The target is a bacterial universal stress protein, with the sequence: MSFQRILIAVDDDPIAAHAADVGIGLARSLQAQVALVHSIDPSPIFTPESGVEATELALRAAQEGARLMADFRAKLPAESHVLQFIPQGAPGDEIVRAAKEWEADLIVVGSHGRRGLTRTLVGSVAEAVMRKSPCPILVVRAKE

The starting nanobody, numbered sequentially along its chain, is: EVQLVESGGGLVQAGGSLRLSCVASGIKLDRNLLAWYRQPPGNERDWVATILDDSTGYADSVKGRFTVSRDNAKNTLYLQMNSLEPEDTATYYCWDGYRVIWGQGTLVTVSS

In silico complex, binder last:
Amino acid sequence: MSFQRILIAVDDDPIAAHAADVGIGLARSLQAQVALVHSIDPSPIFTPESGVEATELALRAAQEGARLMADFRAKLPAESHVLQFIPQGAPGDEIVRAAKEWEADLIVVGSHGRRGLTRTLVGSVAEAVMRKSPCPILVVRAKE
Amino acid sequence: EVQLVESGGGLVQAGGSLRLSCVASGIKLDRNLLAWYRQPPGNERDWVATILDDSTGYADSVKGRFTVSRDNAKNTLYLQMNSLEPEDTATYYCWDGYRVIWGQGTLVTVSS
Repeated sequence: MSFQRILIAVDDDPIAAHAADVGIGLARSLQAQVALVHSIDPSPIFTPESGVEATELALRAAQEGARLMADFRAKLPAESHVLQFIPQGAPGDEIVRAAKEWEADLIVVGSHGRRGLTRTLVGSVAEAVMRKSPCPILVVRAKE
Repeated sequence: EVQLVESGGGLVQAGGSLRLSCVASGIKLDRNLLAWYRQPPGNERDWVATILDDSTGYADSVKGRFTVSRDNAKNTLYLQMNSLEPEDTATYYCWDGYRVIWGQGTLVTVSS
């Protein structure tokens, strides 16, 4: 009964970065396998005016996501096998899909995503993951 | 185990055609962001074509001559290359953006 396959959602915002640090620290303590997931939300990428522009924006976002993933990967031992998932789709759904595909036994997410001035207990991504997750979820709040 | 395997490269005369295939195992390609890249001898890897769902994009140098497509039933990405020129000589790689993985490449040589 220990977590051995930990899926960590990563993004460049401070709450997501903190959540990733917590998840990585936990994985190290448990000697667990790690997978990192960064979902690219297609809504702001796909405009009705340009299908060609949409693919260029999607490719650029995936390359930027890969660079972000490398930053978090570097916090884990170089010899560890760390999987990467960069799905195109709604973040909550895609995190859950990656968890199912990889058979994660823990999902780590931040409580809120990119800056939204809402006073909700959890953001829309964390809420969707909590509702649909195939396994336990660790929701990490901001420091302070 | 996740792999991408390219095939269909070879020697072809200028003006000819080739169809490259990239067969995936261990993952499904449907709805993934997929791309073809090429590395000419002694040069860096250059973007060639991208497909996401029904949308495609092409580098200016291949537009009108190359067509990227996907067959989800066969879990295969294709690159149809027509009107080949010596400048198209390169090792061609498929790339899956979902898992951030590359194939091992297939060599295309276009002779004058």

All structures and effects here are computed predictions, and none has been measured in a laboratory.

L33W/S55W/Y98N is predicted to be strongly deleterious relative to the starting design. Originally, binder L33 lies against target A58 and L59, and binder S55 grazes target G51 and T55. Binder Y98 rests on target F85, P87 and E101, hydrogen-bonds to E101 and pairs its backbone with that of I86. The variant cannot be placed reliably, so no single substitution can be blamed.

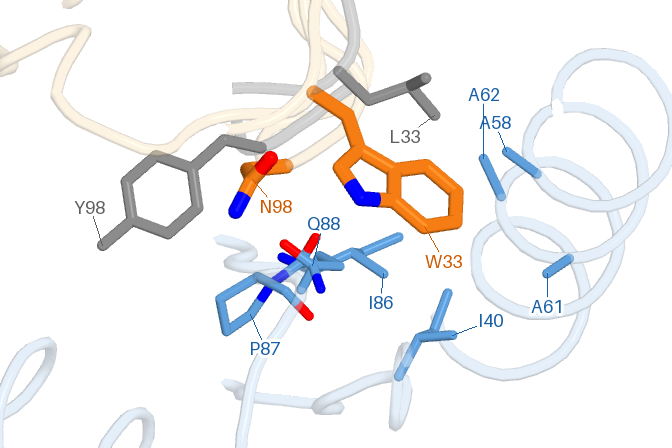
Y98N and L33W are shown near target A58, A62, I86 and P87, with old side chains gray, new ones orange and target residues blue. Here and below, any dashes link polar atoms that lie close in one sampled model; the text counts only contacts that most of the models share.

S55T/Y98I is also predicted to be strongly deleterious. The new threonine sits closer against target G51 and T55. Binder I98 keeps the backbone hydrogen bond and the P87 contact but loses target F85 and E101. Binder R99 gains a salt bridge to target E101 while losing its hydrogen bond to the Q84 backbone. The missing tyrosine ring and hydroxyl are plausible causes.

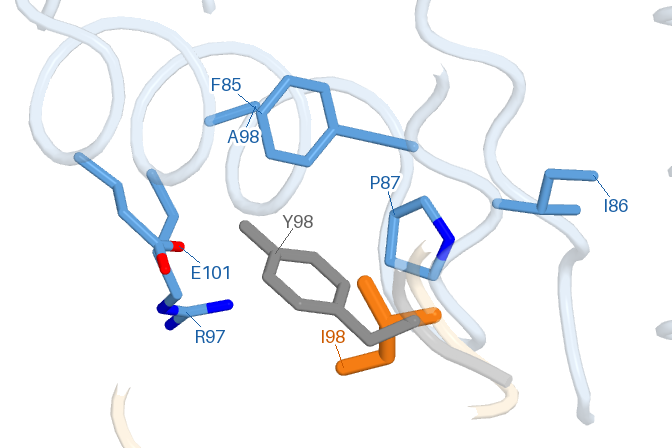
Y98I is shown with target F85, I86, P87 and E101.

For G97W/Y98K/R99W, the predicted effect is strongly deleterious. In the starting design, binder G97 only brushes target I86, while R99 contacts target F85 and hydrogen-bonds to the Q84 backbone. No reliable binding arrangement emerges for the variant, perhaps because this stretch of CDR3 no longer fits along the target strand.

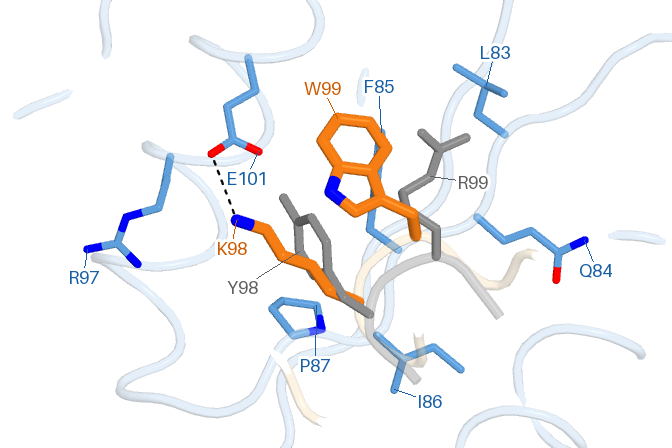
Y98K and R99W are shown with target L83, Q84, F85 and E101.

T50S/L52Y/S55Y, in CDR2, is predicted to be deleterious. Binder position 50 trades packing against target T55 for a hydrogen bond to it. Binder Y52 reaches target I45, A58 and Q88 but gives up the leucine's contact with F46, and binder Y55 settles against target A54. The new contacts do not explain the decline.

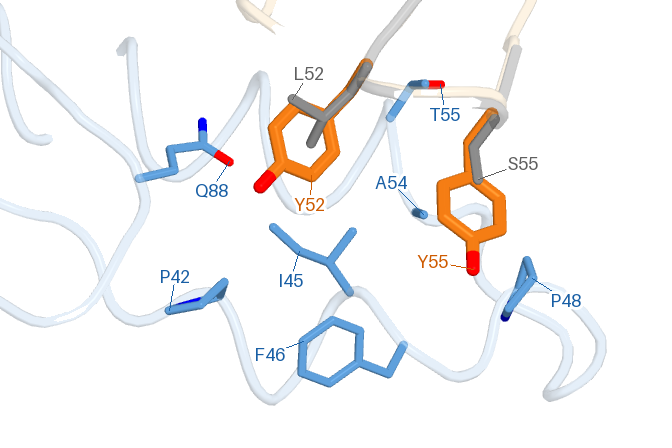
L52Y and S55Y are shown with target I45, F46, A54 and Q88.

A strongly deleterious effect is predicted for T56P/G97Y. Both original residues make only glancing contact, binder T56 with target V52 and T55, and binder G97 with target I86. The variant has no dependable modelled position. Proline may distort CDR2, or tyrosine may be too large for the space left by glycine.

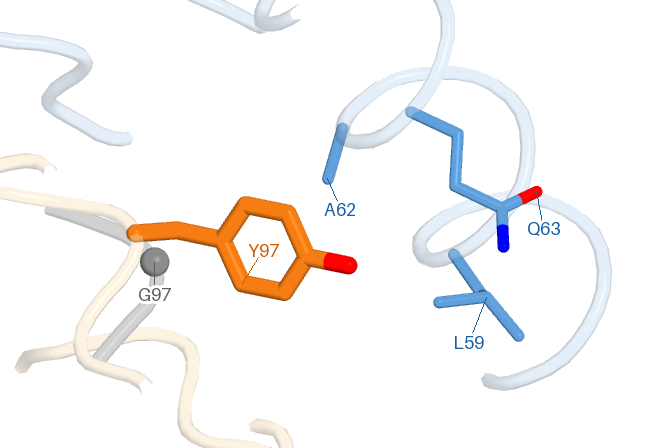
G97Y is shown with target L59, A62 and Q63.

L29F/D30S/L52W is predicted to be beneficial and becomes the running best. Binder positions 29 and 30 make no consistent target contact before or after. Binder W52 retains the contact with target F46 and extends to P42, A58 and Q88, so its broad ring appears to cover this largely nonpolar patch better than leucine. Binder W95 also gains target A62, and binder Y98 now packs against target I86.

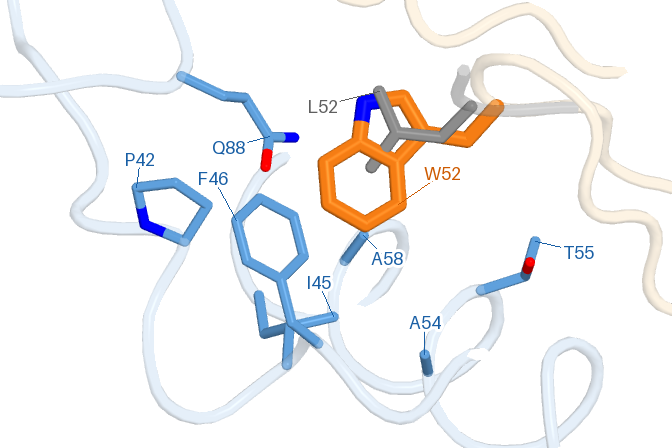
L52W is shown with target P42, F46, A58 and Q88.

Against this running best, W52K/Y98N is predicted to be strongly deleterious. Binder K52 still reaches target A58 and Q88 but loses P42 and F46. Binder N98 retains only the backbone hydrogen bond to target I86. Backbone pairing thus seems insufficient when both aromatic side chains give way to polar ones.

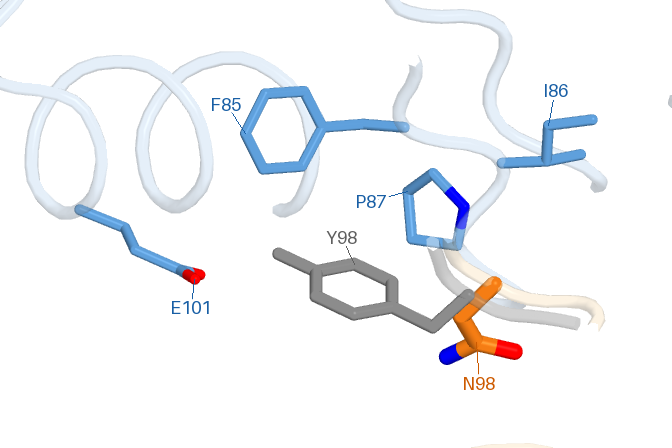
Y98N is shown with target F85, I86, P87 and E101.

The prediction for L33Y/Y98F/V100M is strongly deleterious. The substitutions enlarge binder L33, which faces target A58 and L59, remove the Y98 hydroxyl that can bond to target E101, and lengthen V100, which lies against target Q84 and I86. The modelled complex is too uncertain to separate crowding from the lost hydrogen bond.

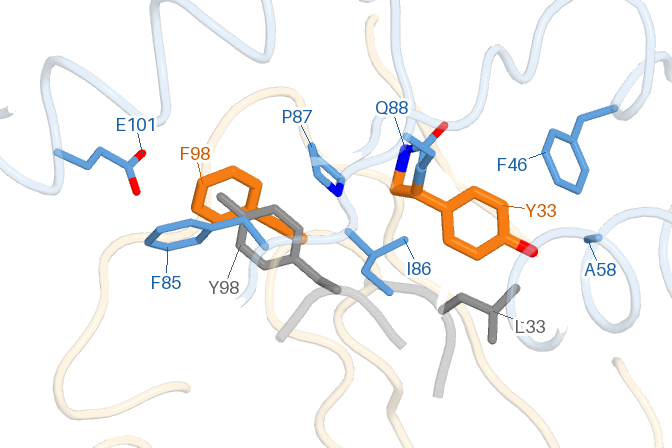
Y98F and L33Y are shown with target F46, A58, F85 and E101.

W95Y/Y98M is likewise predicted to be strongly deleterious. The smaller ring at binder position 95 keeps target L59 but no longer reaches A62. Binder M98 holds on to target I86 and P87, including the backbone bond, but loses F85 and E101. Both losses may contribute.

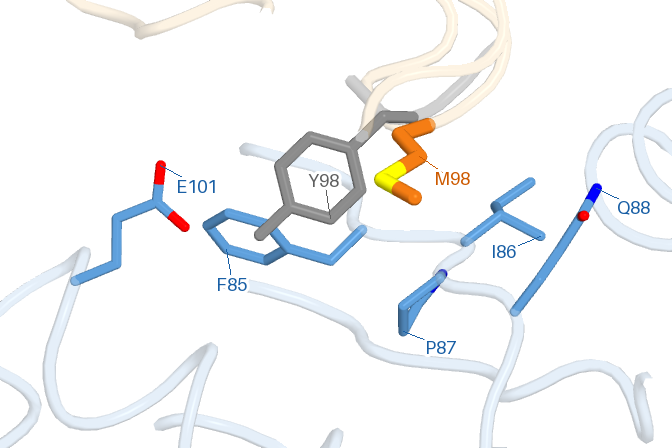
Y98M is shown with target F85, I86, P87 and E101.

F29L, which restores the starting residue, is predicted to be neutral, and the running best keeps F29. Neither side chain consistently touches the target. The earlier gain therefore probably comes from L52W or D30S, and the contacts favor the tryptophan as the explanation.

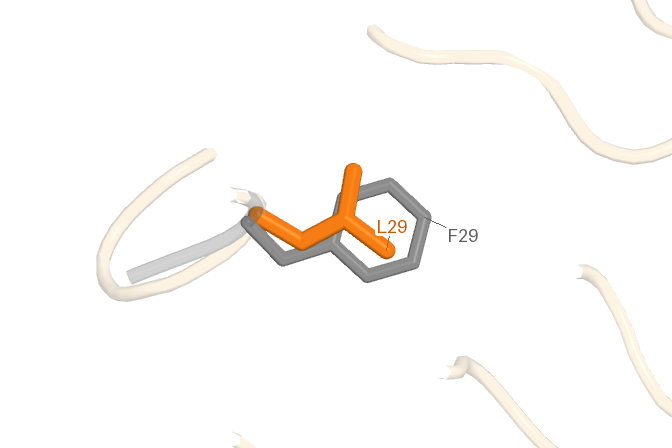
F29L is shown with no target residue close enough to be drawn.

T50K/W52F is predicted to have a strongly deleterious effect. In the running best, binder T50 rests on target T55, and W52 spans target P42, F46, A58 and Q88. The variant cannot be positioned with confidence. A long, charged lysine may fit poorly against the target helix, and phenylalanine offers less surface than tryptophan.

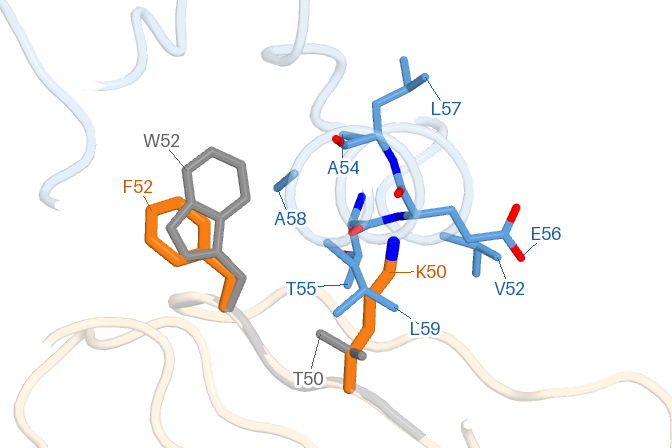
W52F and T50K, laid onto the earlier design's pose, are shown with target A54, T55, A58 and L59.

T50L alone is predicted to be deleterious. Binder L50 keeps target T55 and adds L59, and binder W52 gains a hydrogen bond to target Q88. However, binder L33 loses its own contact with target L59. The larger side chain may compete with its neighbor for the same surface.

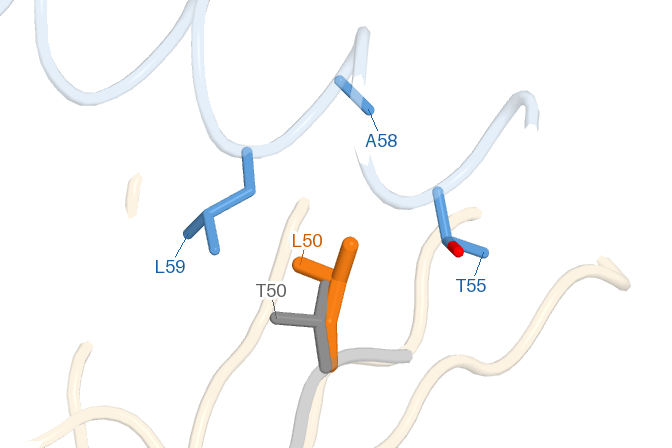
T50L is shown with target T55, A58 and L59.

For D53N/G97A, the predicted effect is beneficial, and both substitutions enter the running best. Binder position 53 has no consistent target contact either way. Binder A97 lightly touches target A62 as well as I86. Its methyl group may fill a small gap or stiffen CDR3, and removing the aspartate's charge may also help, but the contacts alone explain little.

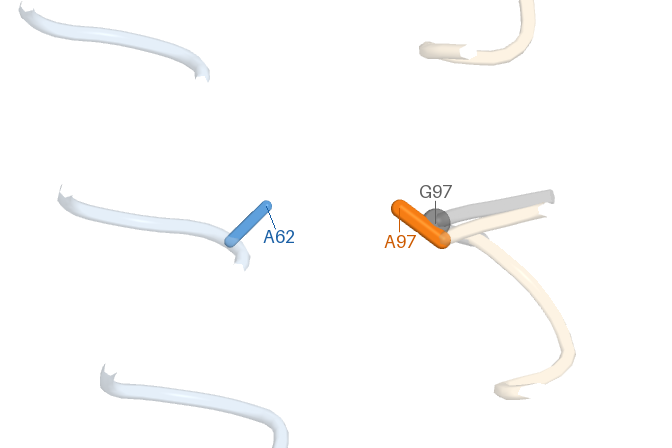
G97A is shown with target A62.

Y98F/R99H/V100I is predicted to be strongly deleterious against the updated running best. Binder F98 preserves the contacts with target F85, I86 and P87 but loses E101. Binder H99 keeps target F85 but loses L83 and the hydrogen bond to the Q84 backbone. Binder I100 adds target A66 and M69, while binder L33 loses target A62. The added nonpolar contact apparently does not make up for these losses.

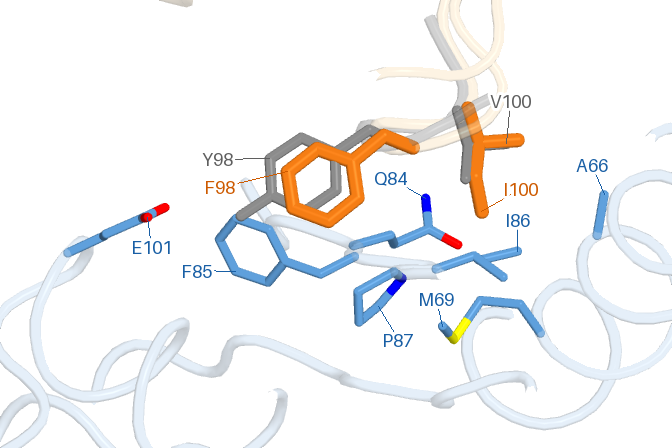
Y98F and V100I are shown with target A66, M69, F85, I86 and E101.

On its own, Y98M is predicted to be deleterious. Methionine keeps the backbone bond to target I86 and the contact with P87, but loses F85, the packing against I86 and the hydrogen bond to E101. Binder W95 picks up target Q63. This isolated substitution supports a role for the tyrosine side chain, although it does not separate the ring from the hydroxyl.

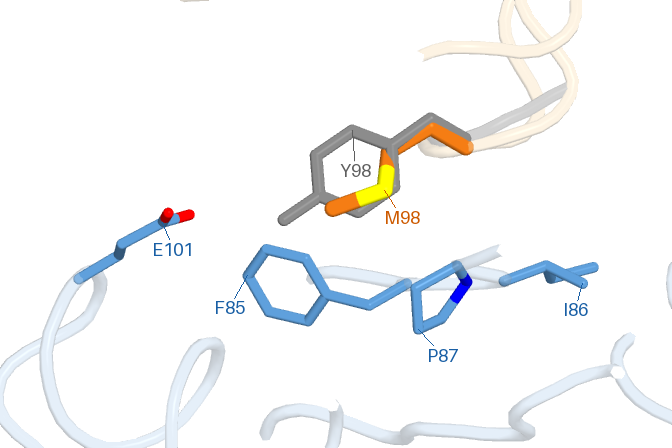
Y98M is shown with target F85, I86, P87 and E101.

L33V is predicted to be beneficial and is carried forward. Valine contacts target A58, L59 and A62, just as leucine does. The difference is in neighboring binder N32, which now lies against target Q88 and hydrogen-bonds to both Q88 and the I86 backbone. The shorter side chain probably lets CDR1 settle closer to the target.

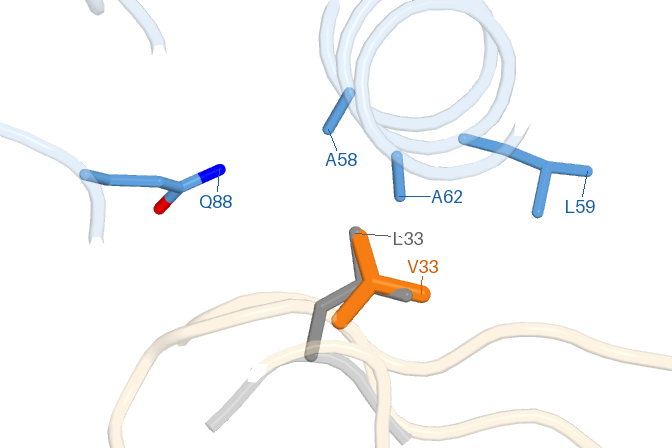
L33V is shown with target A58, L59, A62 and Q88.

The best design overall carries L29F/D30S/L33V/L52W/D53N/G97A and is predicted to improve greatly on the start, with a confidently modelled interface. Its sequence is: EVQLVESGGGLVQAGGSLRLSCVASGIKFSRNVLAWYRQPPGNERDWVATIWNDSTGYADSVKGRFTVSRDNAKNTLYLQMNSLEPEDTATYYCWDAYRVIWGQGTLVTVSS

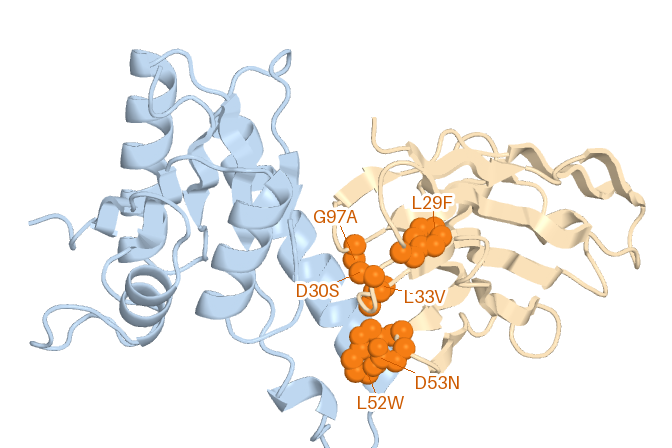
The whole final complex is shown with the target pale blue, the binder pale orange and the side chains that differ from the start as orange spheres.

The predictions favor a binder that covers the target helix around T55 to A66 and pairs with the segment from L83 to Q88. Along that segment, they favor tyrosine at binder position 98, with its ring against target F85 to P87 and its hydroxyl available to E101. Binder R99 and N32 supply further hydrogen bonds to the target backbone, and V100 adds nonpolar contact. Tryptophan appears to suit binder position 52, over target I45, F46, A58 and Q88, and position 95, beside target A62 and A66. Framework Y37 and W47, never varied, contact target Q63 and L59.

Near the helix, the predictions favor compact binder side chains: valine at 33, threonine at 50 and, less certainly, alanine at 97. They argue against replacing Y98, since every design that does so fares worse, and against enlarging position 50. Aromatic residues at 33 or 97 also look unfavorable, although these appear only alongside other substitutions.